# Editing a minibinder against a Bacteroidales HPt domain

The surface this binder covers belongs to an HPt domain-containing protein from Bacteroidales. It is mostly helical, with a hydrophobic patch of methionine, leucine and isoleucine bordered by polar and charged side chains. All structures and binding outcomes here are computed, and none has been measured in an assay.

Target sequence: MKTDLSYLVDMTEGNKGLISEMIEIFSTQVNQYRSLMLQFYIEENWDEISHLAHKAKSSVAIMGMKDLAEKLKELELLARDGKDTERYPAMIDDFRNECKIAIAELQDYVSNR

Starting binder sequence: MKIKFTKKQKRRIRRVIYNLLRRARRWKRRGGGSPKAYEILKIVFDFVDDLHEDLEDDEDDEFEDE

Modelled complex:
């Protein structure tokens, strides 16, 4: 559920300015990915959900969220085959909620006194 | 139906891509062959590839500013 700060710190060499920029991009991505996934779910467009899950996977991976990346890989594969579609709303909600927690943790790190 | 970024957000994205790739190139040039360095390089390149896809959808930057 939490980010692995060691990976993010290693990638950025501890540059809090760069981390702050990445958080802003991530927050935008999460909001748009979630909104689009829910829209495509209503449209029963599983292929587009699969494509969005793939992109979300790379975004959470760079933020150090390896467990969430594996969950998004599962969503990507399920949606590619149109399987277990009744699970998608909960999986999309879990994605958004975990990212919200991660964003708060990262913002605290950058704003550390 | 695609992810949209403002011009300010696109500048931020390009700045982040540049900085991540610069750091990745430095690690690669220094011969940092540790398993962790390799994993970091893969994560960075995958993320950059996905961001490039999103930026290319705005090729037709219909509006102004510079």
């Amino acid at each position: 559920m939490k980010t692995d700060l060691s990976y993010l710190v290693d990638m950025t060499e501890g540059n809090k300015g760069l981390i702050s920029e990445m958080i802003e991009i991530f927050s935008t991505q999460v909001n748009q990915y979630r909104s689009l996934m829910l829209q495509f779910y209503i449209e029963e467009n599983w292929d587009e959900i699969s494509h969005l899950a793939h992109k979300a996977k790379s975004s959470v991976a760079i933020m150090g969220m390896k467990d969430l990346a594996e969950k998004l890989k599962e969503l990507e594969l399920l949606a590619r085959d149109g399987k277990d579609t009744e699970r998608y709303p909960a999986m999309i909600d879990d994605f958004r909620n975990e990212c919200k927690i991660a964003i708060a943790e990262l913002q605290d790190y950058v704003s550390n006194r | 139906m695609k992810i949209k970024f403002t011009k300010k957000q696109k500048r931020r994205i390009r700045r982040v891509i540049y900085n991540l790739l610069r750091r990745a190139r430095r690690w690669k040039r220094r011969g940092g062959g540790s398993p962790k360095a390799y994993e970091i390089l893969k994560i960075v390149f995958d993320f950059v590839d996905d961001l490039h896809e999103d930026l290319e959808d705005d090729e037709d930057d219909e509006f102004e500013d510079e």

The 66-residue binder makes contact through an opening loop and two helices. The loop reaches target Q32 and F40, helix 1 runs past target I25, L18 and E13, and helix 2 crosses target Y7, I62 and K55. Each mutant is made from the baseline, the best design so far, and compared with it. Edits always name binder residues.

## K36->I + I43->Y + L51->S

Per the model, binding after these edits moves sharply downward, and no reliable pose emerges. In the baseline, binder K36 pairs with target D10, I43 rests against target Y7, M11, A61 and I62, and L51 only grazes the target. Lost charge or crowding by tyrosine could be responsible, but the edits cannot be separated.

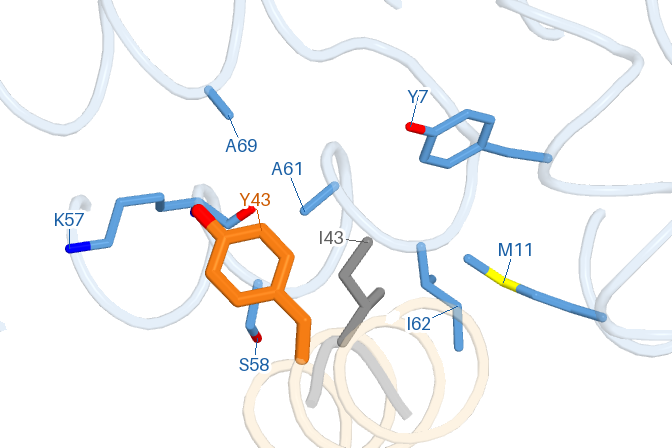
I43->Y, laid onto the baseline pose near target Y7, M11, A61 and I62, with the old side chain gray, the new one orange and target residues blue. Each close-up shows one of several predicted models, with close polar atoms joined by dashes; some don't hold up in repeat predictions, and the text doesn't count them.

## K4->M

In this binder, K4->M leaves predicted binding about the same. Either residue hydrogen-bonds to target Q32 through its backbone, which probably explains why the side chain matters little.

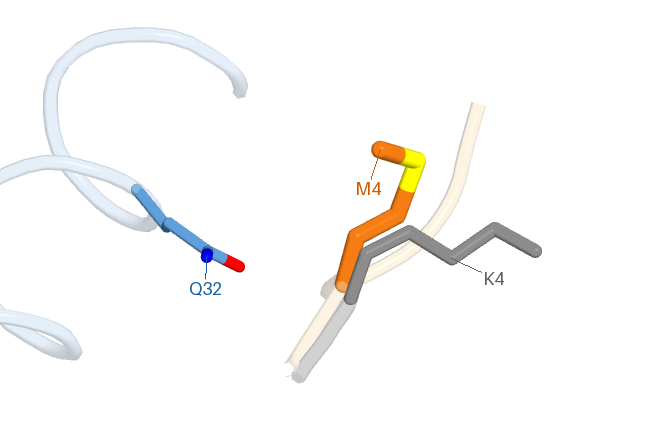
K4->M beside target Q32.

## R26->Q + F47->V

The modelled grip of this variant loosens greatly, leaving no trustworthy pose. Glutamine cannot keep binder R26's salt bridge to target E13, and valine may be too short to replace F47 against target S59 and I62. Either loss could contribute.

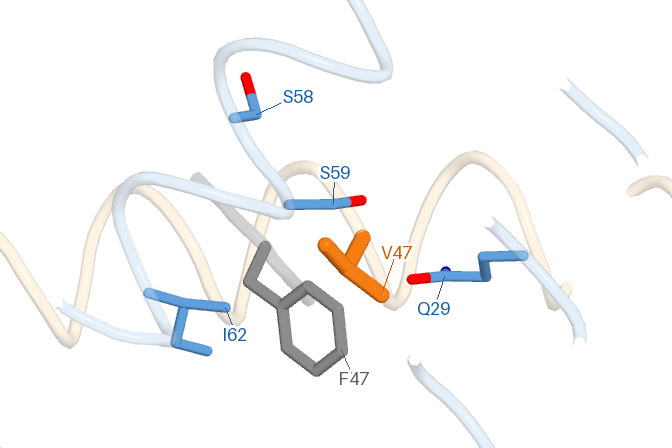
F47->V near target Q29, S58, S59 and I62.

## F5->Y + R23->K + L51->F

If these edits are applied, binding is expected to go down. Binder Y5 still lies against target T28, and F51 now meets target Q29. Binder K23 keeps the salt bridge to target E13 but loses arginine's hydrogen bond to the target T12 backbone. Helix 2 also loses hydrogen bonds to target Y7 and H51, so the cause may be spread out.

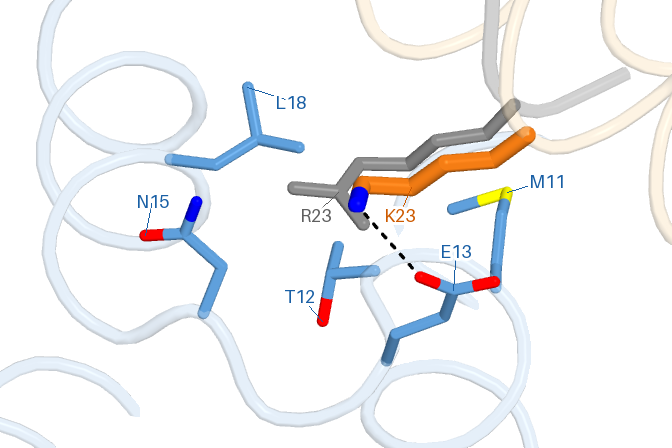
R23->K near target T12, E13 and L18.

## V16->Y + K36->T

The binder bearing this pair is predicted to stick far worse than the baseline, with no dependable placement. Binder V16 sits among target L18, E21, M22 and I25, where tyrosine may not fit. Threonine also removes the charge that pairs with target D10.

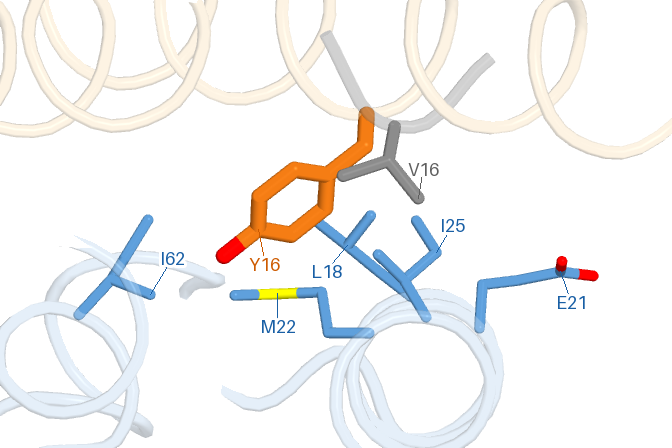
V16->Y, laid onto the baseline pose, among target L18, E21, M22 and I25.

## D50->T

Per the model, binding after D50->T moves upward, and this mutant becomes the baseline. Like aspartate, threonine lies against target K55 and hydrogen-bonds to target S58. The gains are nearby: binder D54 reaches target Q29 and Y33, and binder D57 forms a salt bridge with target K55. Removing a charge from this acidic stretch may let its neighbours settle more favorably.

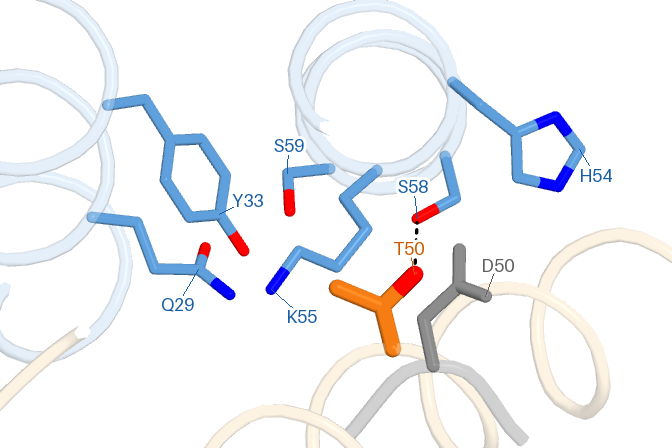
D50->T near target Q29, Y33, K55 and S58.

## N19->R

The edit N19->R does not appreciably alter computed binding. Arginine keeps the contact with target L18 and adds a hydrogen bond to target N15 and a salt bridge to target E21. Such bonds may only repay the cost of displacing water and ordering a long side chain. The baseline keeps N19.

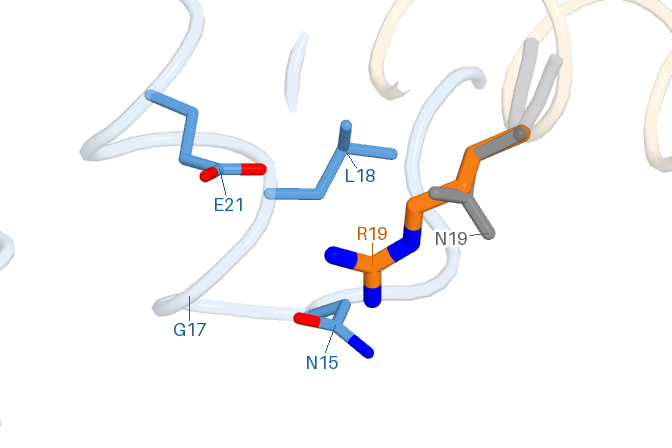
N19->R near target N15, L18 and E21.

## R23->K + D46->T

This variant's predicted grip loosens. Binder K23 retains arginine's contacts this time, and T46 meets target I62 where aspartate only brushed target S58. Elsewhere, salt bridges appear while hydrophobic contacts with target M11, M22 and L36 disappear, possibly a poor exchange. Both R23->K mutants fare worse, but neither isolates that edit.

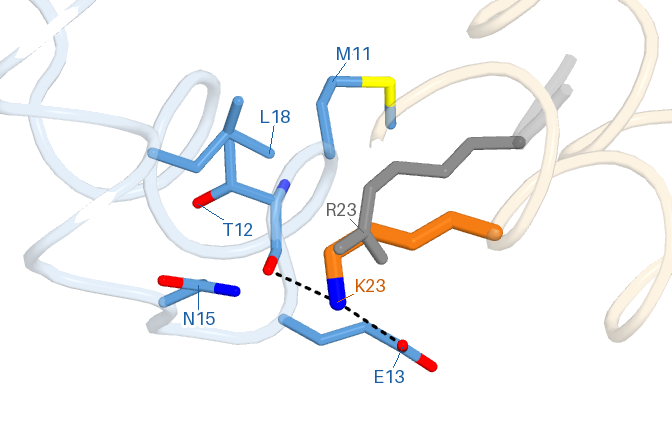
R23->K near target M11, T12, E13 and L18.

## R12->M + F47->Y

With these edits, modelled binding goes down steeply, and the pose becomes uncertain. Binder R12 lies along target E21, E24 and I25, so methionine removes a positive charge from acidic surroundings. Tyrosine adds a hydroxyl to the ring beside target S59 and I62, which could be costly if buried without a partner.

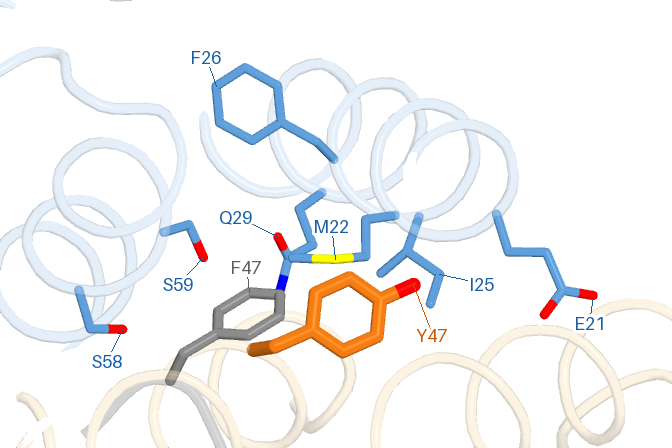
F47->Y, laid onto the baseline pose, near target M22, I25, Q29 and S59.

## I3->V + V44->I + F47->W

The binder bearing these edits is predicted to stick better than the baseline, and all are carried forward. Binder W47 keeps phenylalanine's contacts with target S59 and I62, spreads onto target M22, I25 and Q29, and hydrogen-bonds to Q29 and S59. Binder I44 reaches target M11, whereas valine only skimmed target I62, and V3 gives up target L36.

Tryptophan offers a broad ring and a hydrogen-bond donor placed differently from tyrosine's, which may suit this partly polar site. Its contribution is not isolated, however.

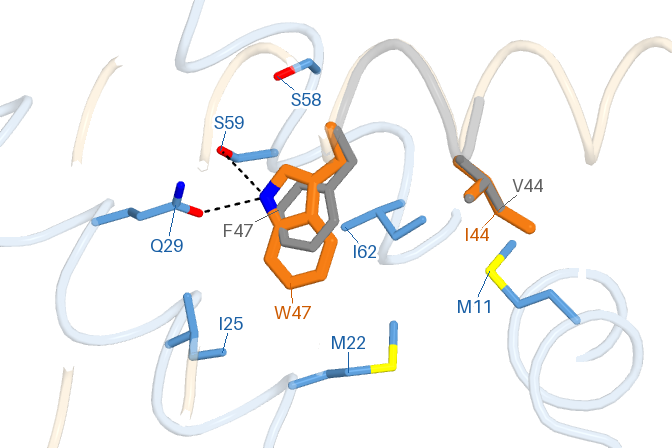
F47->W + V44->I near target M11, M22, I25, Q29, S59 and I62.

## K4->Y + R30->Y

Per the model, binding after this pair moves neither up nor down, so the baseline stands. Binder Y4 keeps the backbone bond to target Q32, and neither residue at binder position 30 makes lasting contact. Binder R23 loses its hydrogen bond to the target T12 backbone, suggesting that this bond is dispensable.

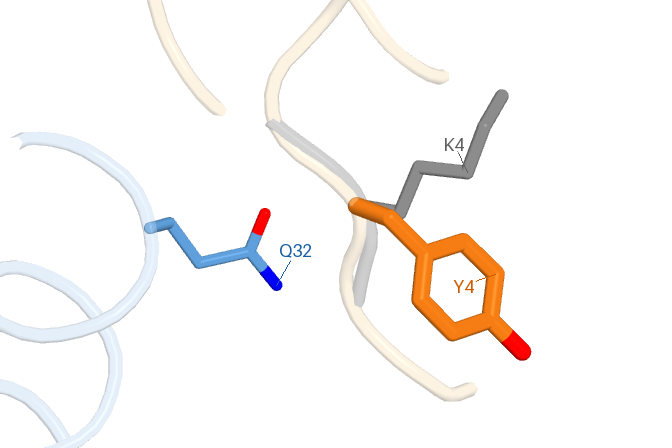
K4->Y beside target Q32.

## K4->N + E39->S + T50->D

In this binder, these edits reduce predicted binding. Binder N4 preserves the bond to target Q32. Serine at binder position 39 loses glutamate's hydrogen bond to target Y7 and salt bridge to target K66. Binder D50 keeps threonine's contacts, but W47 loses its packing with target Q29 and hydrogen bond to target S59. The decline fits the earlier preference for T50, though shortening E39 may also count.

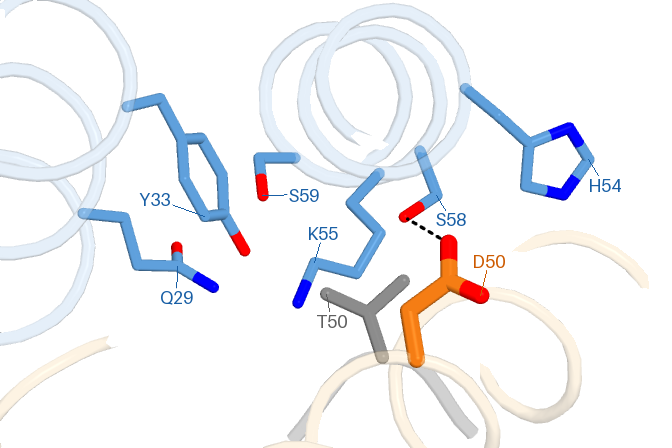
T50->D near target Q29, K55, S58 and S59.

## L20->N + R30->K

The computed grip of this variant loosens dramatically. Binder L20 rests on target M22, whereas the polar asparagine hardly reaches it. Binder V16 also loses target L18, and binder E39 loses target Y7. Since position 30 still makes no steady contact, the missing leucine is the likelier cause.

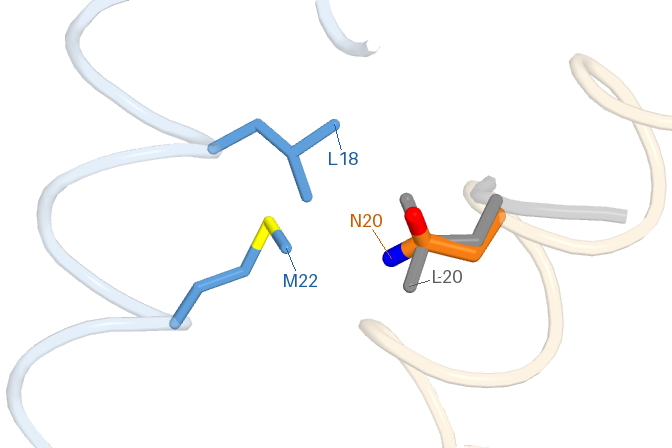
L20->N beside target L18 and M22.

## L20->A + E39->Q

If this pair is applied, binding is predicted to go far down. Neither new residue holds a steady contact: alanine falls short of target M22, and glutamine loses target Y7 and K66. Alanine is nonpolar, so binder position 20 may need reach as well as hydrophobicity, though the lost charge at position 39 confounds the comparison.

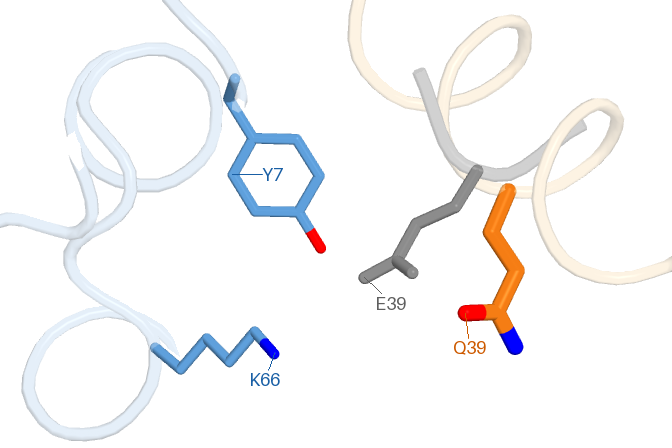
E39->Q beside target Y7 and K66.

## L20->Q + R23->N + D57->N

The binder bearing these edits is expected to stick much worse than the baseline, and no convincing pose is found. A polar amide replaces the leucine against target M22, and the charges that pair with target E13 and K55 are removed. Any of these could matter, although every mutant lacking binder L20 suffers badly.

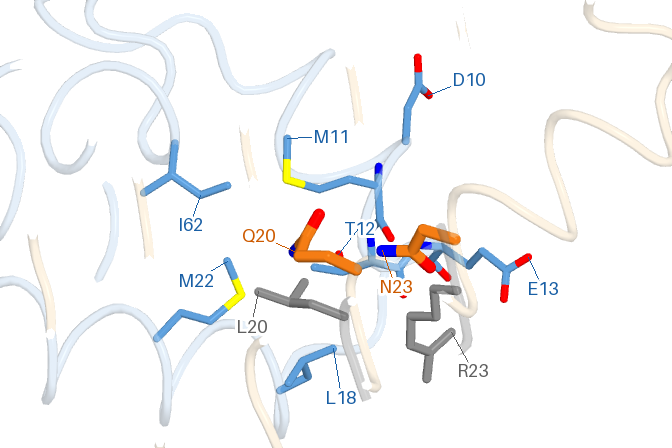
R23->N + L20->Q, laid onto the baseline pose, near target T12, E13, L18 and M22.

## V16->F + I44->M

Per the model, binding after this pair drops a long way. Binder F16 keeps valine's partners and adds target M22, while M44 still meets target M11. However, binder R12 loses its packing on target E21 and I25, and binder R15 loses its salt bridge to E21. The ring may displace helix 1, consistent with the V16->Y mutant, though neither aromatic is tested alone.

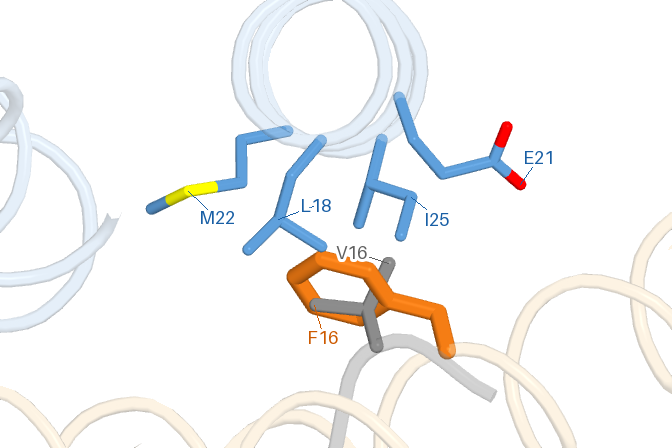
V16->F among target L18, E21, M22 and I25.

## R26->K

Here, R26->K leaves modelled binding essentially unchanged, and the baseline keeps arginine. Lysine maintains the salt bridge to target E13, so either positive side chain appears to serve.

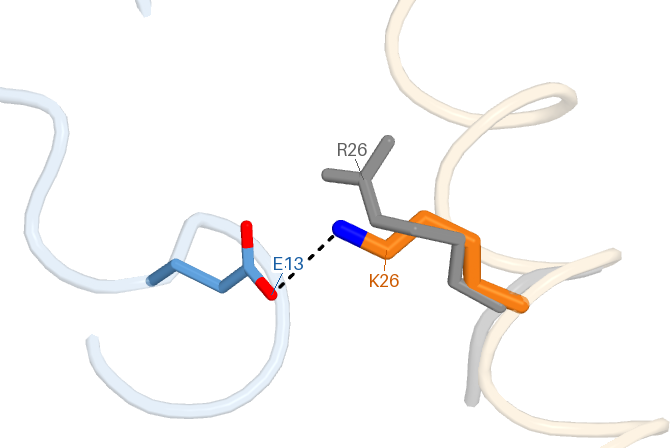
R26->K beside target E13.

## M1->K + I43->D

The predicted grip of this variant tightens, and both edits are kept. Binder K1 retains methionine's packing on target Q39 and F40 and adds a salt bridge to target E43. Binder D43 stays against target A61 and I62, trades packing on target Y7 for a hydrogen bond, and pairs with target K66. Binder W27 also gains a hydrogen bond to the target M11 backbone.

Position 43 seems to lie at the hydrophobic patch's edge, where a short acid finds partners that bulky tyrosine might not. Neither edit can be credited alone.

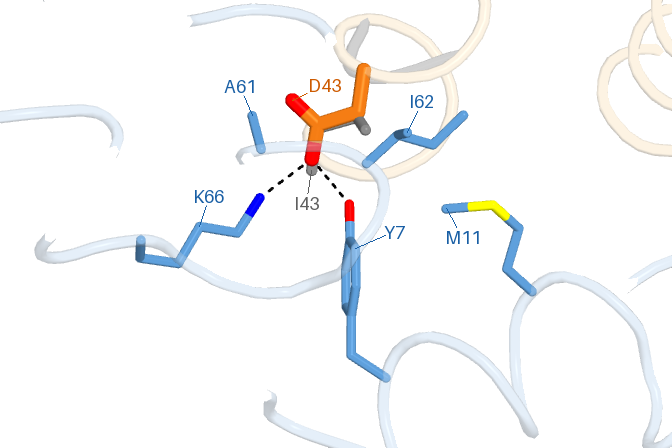
I43->D near target Y7, A61, I62 and K66.

## The final design

The best design overall carries M1->K + I3->V + I43->D + V44->I + F47->W + D50->T. It is predicted to bind far better than the starting binder, with a confidently modelled interface.

Final binder sequence: KKVKFTKKQKRRIRRVIYNLLRRARRWKRRGGGSPKAYEILKDIFDWVDTLHEDLEDDEDDEFEDE

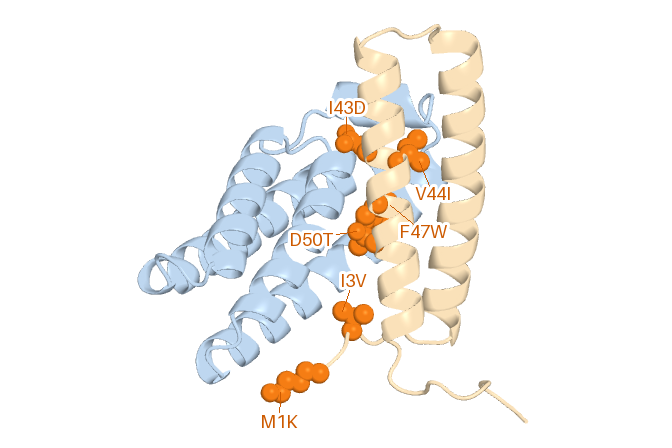
The final complex, with the target pale blue, the binder pale orange and side chains that differ from the start as orange spheres.

## What this target wants

At the centre, the predictions favor closely fitted hydrophobic side chains: a small one at binder position 16 against target L18 and I25, leucine at 20 against target M22, and isoleucine at 44 against target M11. They favor tryptophan at 47, spanning target M22, I25 and I62 while hydrogen-bonding to target Q29 and S59.

Around that centre, they favor complementary charges. Positive residues at binder positions 1, 23, 26 and 36 meet target E43, E13 and D10. Acids at binder positions 39 and 43 meet target K66, and those at 54 and 57 meet target K55. At binder position 50, neutral threonine is preferred to aspartate. Positions 4, 19 and 30 appear tolerant, and extra polar contacts do not guarantee a predicted gain.

The models argue against aromatics at binder position 16, small or polar residues at 20, valine or tyrosine at 47, tyrosine at 43, replacing R23, and removing the charge at 36 or 39. These warnings come from combined edits, so each is an inference about which change does the harm.